A loop tryptophan, flanked by valine and proline, was the most distinctive residue of the site on the target, a CHAP domain-containing protein from Actinomycetes.

Target sequence: MALVGTAAAAVSVFPAVTTATPVADAAPALVQQAPAALPAAADPADGTAEGAVEWFKSKQGDTSYEGLCEKAVENAWGTTGVWPSAIAHWQGAVDAGKAHEGDTNPPKGAFVYWNISQYGHVGIADGNGGFYSSGIDGAIGHQDSLSYFGDYLGWSDPQVPAGL

Starting minibinder: QRRRRRPATPEQRRVLEEFLALARELQARGELDTLTLETVRDIFEGSGVFSAIRAELLAMLWIQRDDPDEFEESFLRWIAYLN

Computed backbone of the complex, before any changes:
Amino acid sequence: MALVGTAAAAVSVFPAVTTATPVADAAPALVQQAPAALPAAADPADGTAEGAVEWFKSKQGDTSYEGLCEKAVENAWGTTGVWPSAIAHWQGAVDAGKAHEGDTNPPKGAFVYWNISQYGHVGIADGNGGFYSSGIDGAIGHQDSLSYFGDYLGWSDPQVPAGL
Amino acid sequence: QRRRRRPATPEQRRVLEEFLALARELQARGELDTLTLETVRDIFEGSGVFSAIRAELLAMLWIQRDDPDEFEESFLRWIAYLN
């Protein structure tokens, strides 16, 4: 994107689409943020909470995770195949003492869970009261409130998912 | 609280190997999508080696992998836990 060295060009607007880009997109080098959306920000799926959120931002609109919410949150943390379902993941977190039942203040990157199907639903907290998950209008999406889905269970510690 | 971890039995490994051979053949033909949740559950339950509950879990693990090698790793980890 450009691009855009020239005032001209017009990369009139950044790709991230919204000016609400986190402040972390800072000065230097100006870095050559361009190529990739640089930044000081974490790389998607790099094993950090920031990377998990960046993974989800990069996937917004992707329909291939429908019915695969656990796959999505594991991929966001850079892994796969740890848990068979959201409910199994929640129960594993409860058993390990890593679950915060009913708490509505998850930190960024935490797994957030709802008991809305026999397999459950899980997403990743955005750090500001909302979350990302599959199943938002048929695709990966974002919502501002955990109450978008019913039967909220709670959250579990933000980390690369650990199995049994 | 901590479960023992017991490796997959020879019979469980044989069923896994047969499944992976099928999956790799389907993958080569671009037909992995025919291994639906129901089909995979029926394969593992029908083997006579896994309970209905274990077959369902394995099928759920399968549909979250679209790579037979990743499934093999998940299978072996979860079966060792469940044994």

Each design altered the template, meaning the best binder so far. All structures and binding effects described here were predicted by computation, not measured.

## Design 1: T39V + R65G

Against the target, T39V + R65G was predicted to make a far better binder. The starting design could not be placed reliably on the target, whereas this one adopted a defined pose. V39, in helix 2, made no consistent contact, and G65, in a loop, only grazed target K71, T80 and G81. Glycine may have removed an obstructing side chain or eased a turn, but neither change was tested alone. Both entered the template.

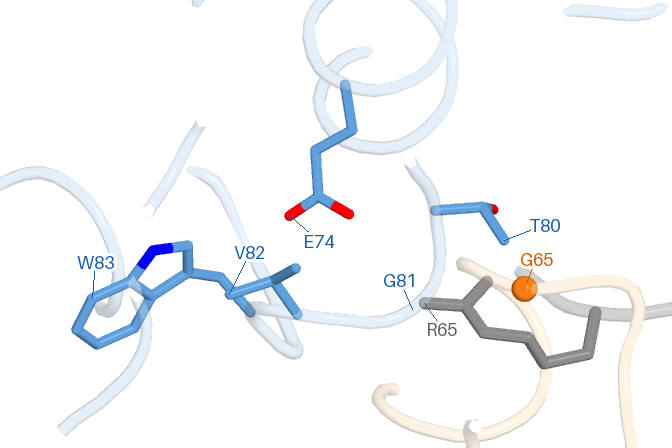
R65G near target E74, T80, G81, V82 and W83, with the old side chain in gray, the new in orange and target residues in blue. Here and below, any dashes link polar atoms that lie close in one sampled model; the text goes by what most predictions agree on, which may be fewer bonds.

## Design 2: L61E

L61E was computed to be strongly unfavorable for binding. In helix 3 of the template, L61 rested against target W83 and P84; with glutamate, no reliable pose emerged. Burying a carboxylate against these nonpolar rings would probably cost hydration with little in return. L61 was kept.

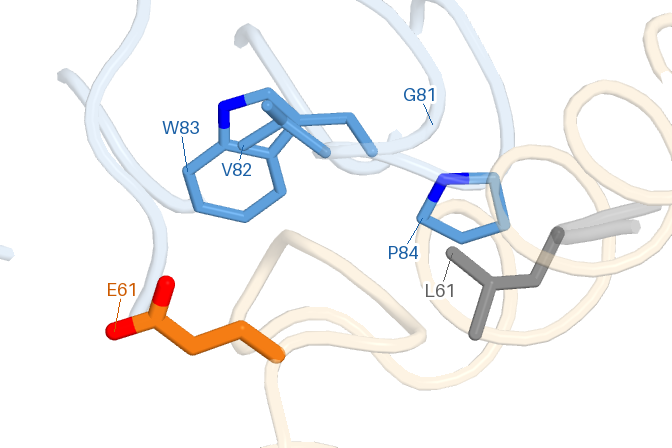
L61E laid onto the template's pose, with target G81, V82, W83 and P84.

## Design 3: R77K

Modeling suggested that R77K greatly loosened binding relative to the template. R77, in helix 4, only brushed target V82, G163 and L164, yet the lysine variant had no settled position. Lysine keeps the charge but lacks arginine's flat guanidinium group, although such light contacts did not explain so large a loss. R77 stayed.

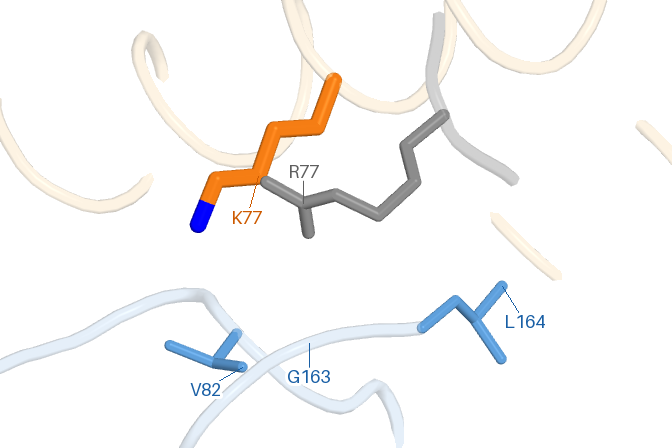
R77K laid onto the template's pose, with target V82, G163 and L164.

## Design 4: L57Q

L57Q made for a better predicted binder. Both side chains, in helix 3, lay against target P84, but the pose shifted. Binder Q64 gained a hydrogen bond to the backbone of target W83, while binder S74 and R77 settled against target G81 and V82, respectively. Q64 gave up its packing on target E70, its hydrogen bond to the target K71 backbone, and the bond from its own backbone to target T80. The benefit may therefore have come from reseating the binder along the tryptophan loop. L57Q was carried forward.

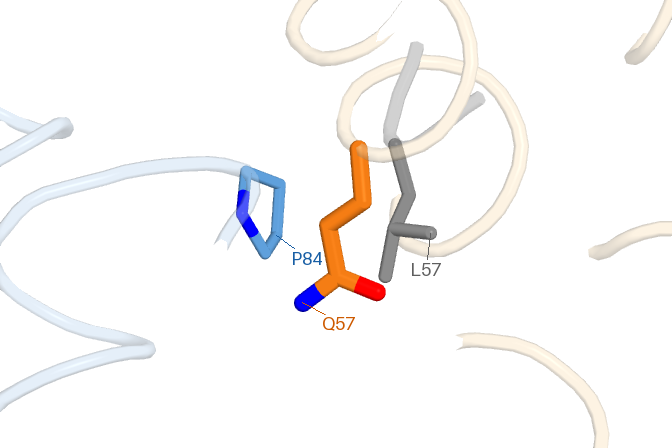
L57Q beside target P84.

## Design 5: Q57K + E70A

The prediction for Q57K + E70A was strongly unfavorable. K57 kept only a marginal contact with target P84, while binder position 70, in helix 4, skimmed target T80 before and after. Binder E56 lost its packing on target Y119, as did binder L61 on target G81. Binder Q64 traded its bond to the target W83 backbone for one to the K71 backbone, and gained packing on target E70 and P84. This partly reversed the earlier reseating, perhaps because both changes made the binder more positive. Neither was kept.

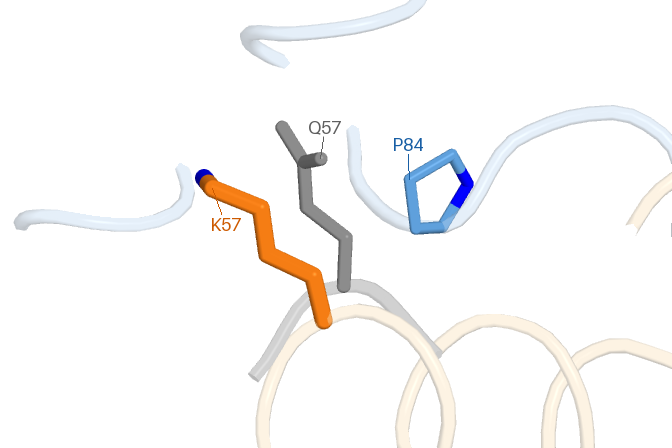
Q57K beside target P84.

## Design 6: L61V + Q64A

In the model, L61V + Q64A loosened binding sharply. Within helix 3, L61 had packed against target G81 and P84, and Q64 had leaned on target K71 while hydrogen-bonding to the W83 backbone. The variant had no dependable pose. Valine has less reach and alanine cannot form a side-chain hydrogen bond, so either could have been responsible. The template stood.

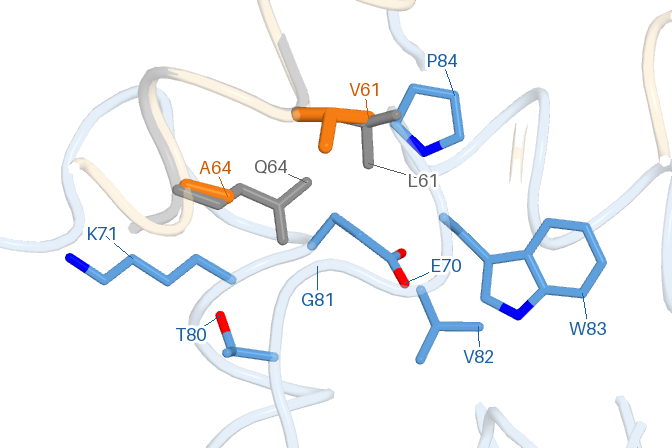
L61V + Q64A laid onto the template's pose, with target E70, K71 and T80 through P84.

## Design 7: E73R

Against the target, E73R made for an essentially unchanged binder in the prediction. Neither glutamate nor arginine at this helix 4 position held a steady target contact, which probably explained why a charge reversal was tolerated. The template kept E73.

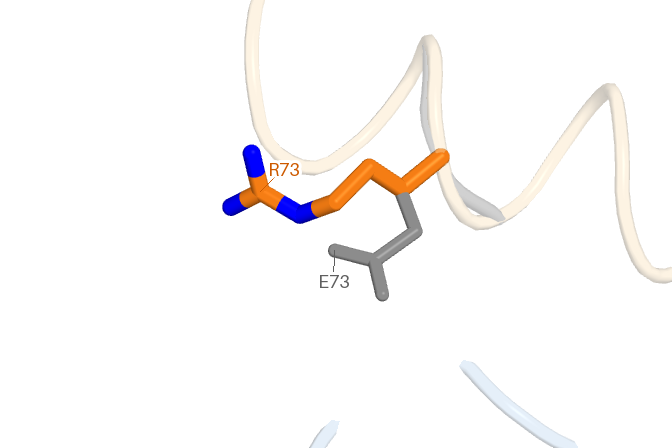
E73R with the old binder laid onto the new pose and no target residue close enough to draw.

## Design 8: Q64L

Q64L was computed to be highly unfavorable. Glutamine had packed against target K71 and hydrogen-bonded to the target W83 backbone; with leucine, the binder could not be placed with confidence. Leucine offers similar bulk without an amide, so this single change suggested that the position needed a polar partner for the target's main chain. Q64 was retained.

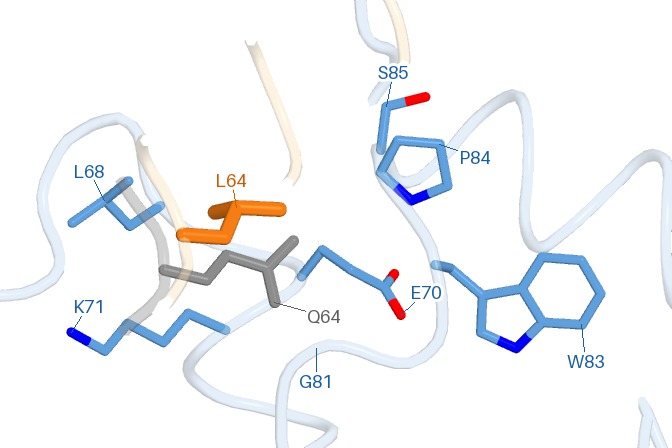
Q64L among target L68, E70, K71, G81, W83, P84 and S85.

## Design 9: Q57D + W78Y

The modeled complex suggested that Q57D + W78Y tightened binding relative to the template. D57 still lay against target P84, and Y78, in helix 4, packed on target W83 and P84 as the tryptophan had. The smaller side chains may have fitted the loop more comfortably, but the unchanged partners left the gain unexplained, and neither change could be credited alone. Both joined the template.

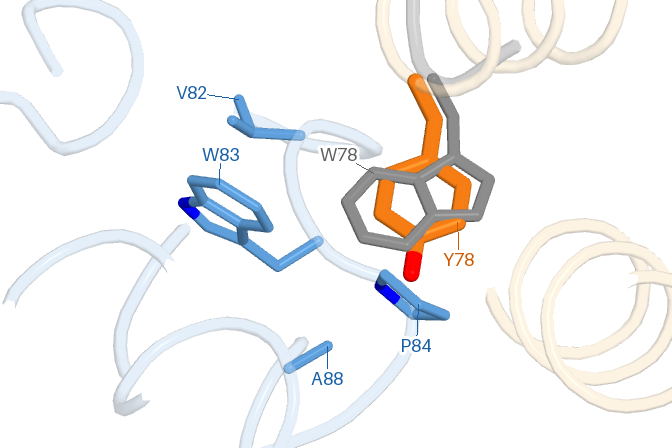
W78Y with target V82, W83, P84 and A88.

## Design 10: S74L

S74L was expected to make a far worse binder. S74, in helix 4, had both packed against target G81 and hydrogen-bonded to its backbone, whereas leucine kept only the packing. Binder R77 also lost its packing on target V82, although binder Y81 gained contact with target L164. Glycine leaves its main chain accessible, and a small hydroxyl probably suited that spot better than a bulky hydrocarbon. S74 stayed.

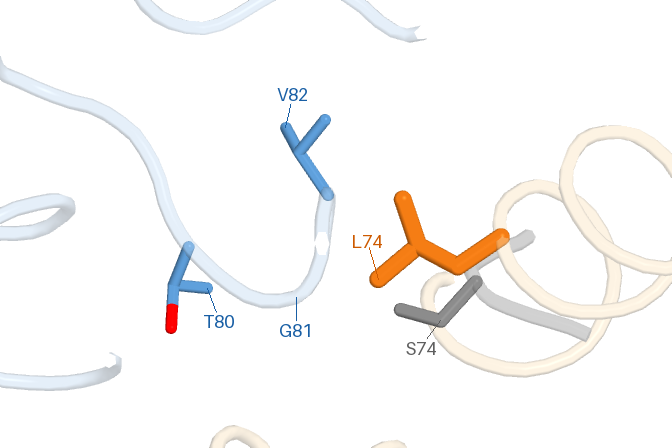
S74L beside target T80, G81 and V82.

## Design 11: L61E + R77K

For predicted binding, L61E + R77K was strongly unfavorable. In the template, L61 covered target G81, W83 and P84, and R77 lay against target V82; the variant found no convincing pose. Each change had been damaging alone in an earlier template, and the intervening gains did not rescue the pair. Both were discarded.

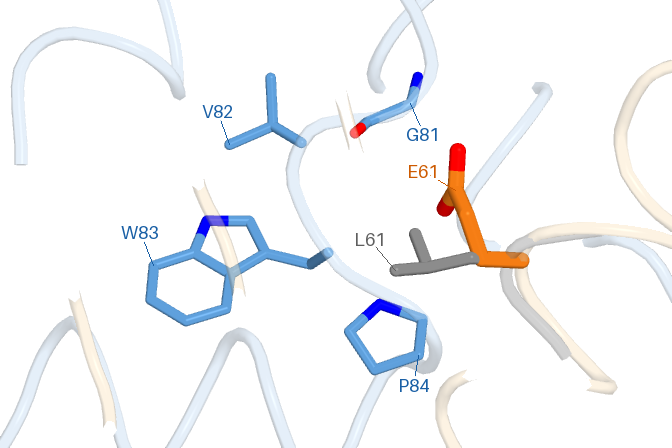
L61E overlaid on the template's pose, with target G81, V82, W83 and P84.

## Design 12: M60V + R77K

Modeling indicated that M60V + R77K greatly weakened binding. M60, in helix 3, had spanned target P84 and Y119, and R77 had rested on target V82. No reliable pose remained. Valine may have been too short to replace methionine, but R77K alone had already caused a similar loss, so the effect of M60V was unresolved. The template was unchanged.

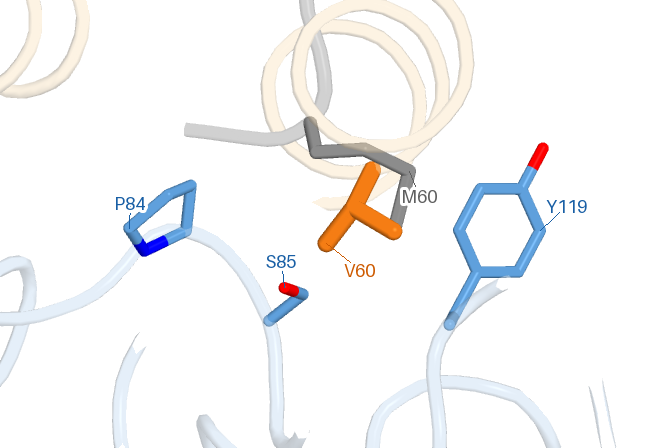
M60V near target P84, S85 and Y119.

## Design 13: Q1F

Q1F made for a binder of about the same predicted strength. Q1, in the N-terminal loop, lightly touched target D95 and A96, and phenylalanine formed no lasting contact. A probably mobile chain end seemed to gain little from an added aromatic ring. The change was not adopted.

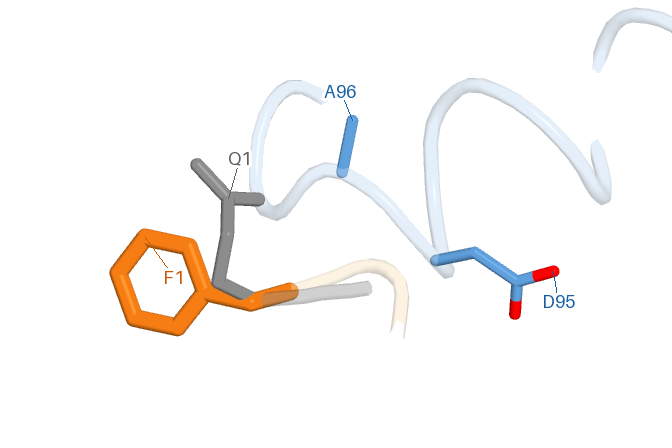
Q1F with the old binder laid onto the new pose, near target D95 and A96.

## Design 14: L61M + I63F

The computed effect of L61M + I63F was unfavorable. M61 still packed on target W83 and P84 but no longer on G81, while F63, also in helix 3, turned a glancing contact with target L68 into packing. Binder Q64 shifted its packing from target K71 to E70 and gained a hydrogen bond to the K71 backbone. Binder R77 exchanged packing on target V82 for a bond to the target G81 backbone. The new contacts apparently did not repay those lost, though the cost could not be assigned to either change. Neither was kept.

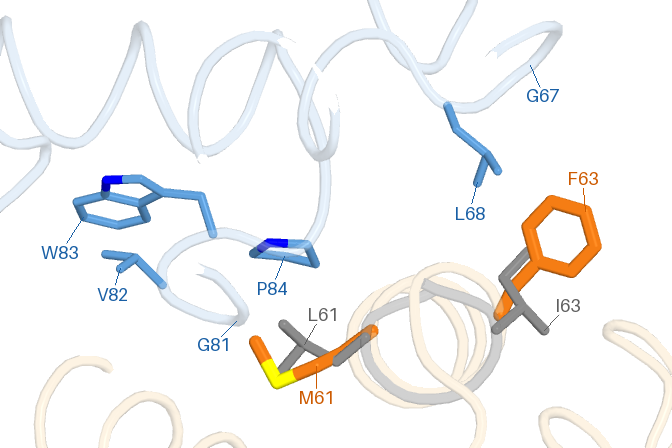
L61M + I63F with target G67, L68 and G81 through P84.

## Design 15: D57F + Q64D

The model suggested that D57F + Q64D loosened binding severely. D57 had rested on target P84, while Q64 had packed against target K71 and hydrogen-bonded to the backbone of target W83 and P84. The variant lacked a trustworthy pose. Aspartate is shorter than glutamine and has no side-chain hydrogen-bond donor, a plausible cause, although the bulky F57 may also have contributed. The template stood.

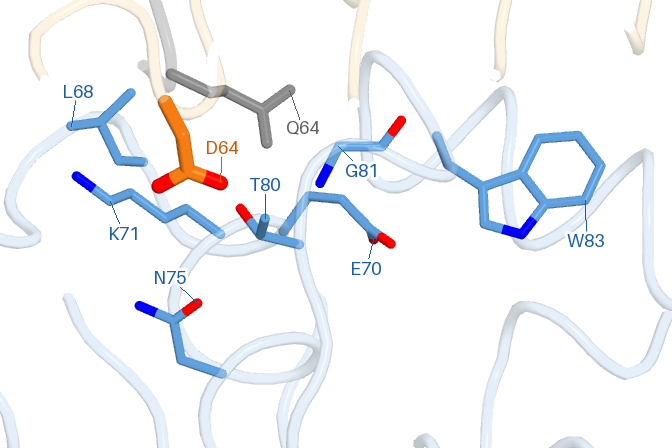
Q64D laid onto the template's pose, with target L68, E70, K71, N75, T80, G81 and W83.

## Final design and target preferences

Design 9 was the best overall, carrying T39V + L57D + R65G + W78Y. It was predicted to bind far better than the start, with a confidently modeled interface.

Final sequence: QRRRRRPATPEQRRVLEEFLALARELQARGELDTLTLEVVRDIFEGSGVFSAIRAEDLAMLWIQGDDPDEFEESFLRYIAYLN

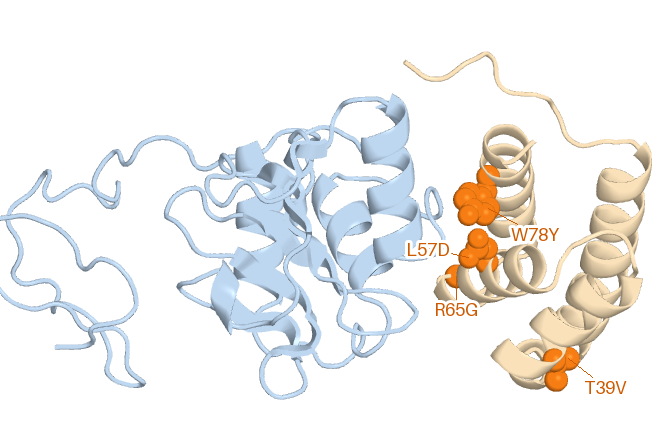
The final complex, with the target in pale blue, the binder in pale orange and side chains that differ from the start as orange spheres.

The predictions favored a binder whose helices 3 and 4 covered the target loop from G81 to P84. Nonpolar and aromatic side chains met its rings: binder L61 and Y78 on target W83 and P84, binder M60 on target P84 and Y119, and binder Y81 on target W83. Neutral polar side chains engaged its backbone, with glutamine favored at binder position 64 and serine at 74. Around this core, binder E56, Y81 and R5 hydrogen-bonded to target Y119, D95 and the L164 backbone, respectively, though these positions were never varied.

On the binder, the predictions also favored arginine at 77, against target V82, and glutamine or aspartate at 57, against target P84. Aspartate there, like glycine at 65 and tyrosine at 78, was supported only as part of a pair. They argued against glutamate at 61, lysine at 77, and leucine in place of the hydrogen-bonding side chains at 64 and 74.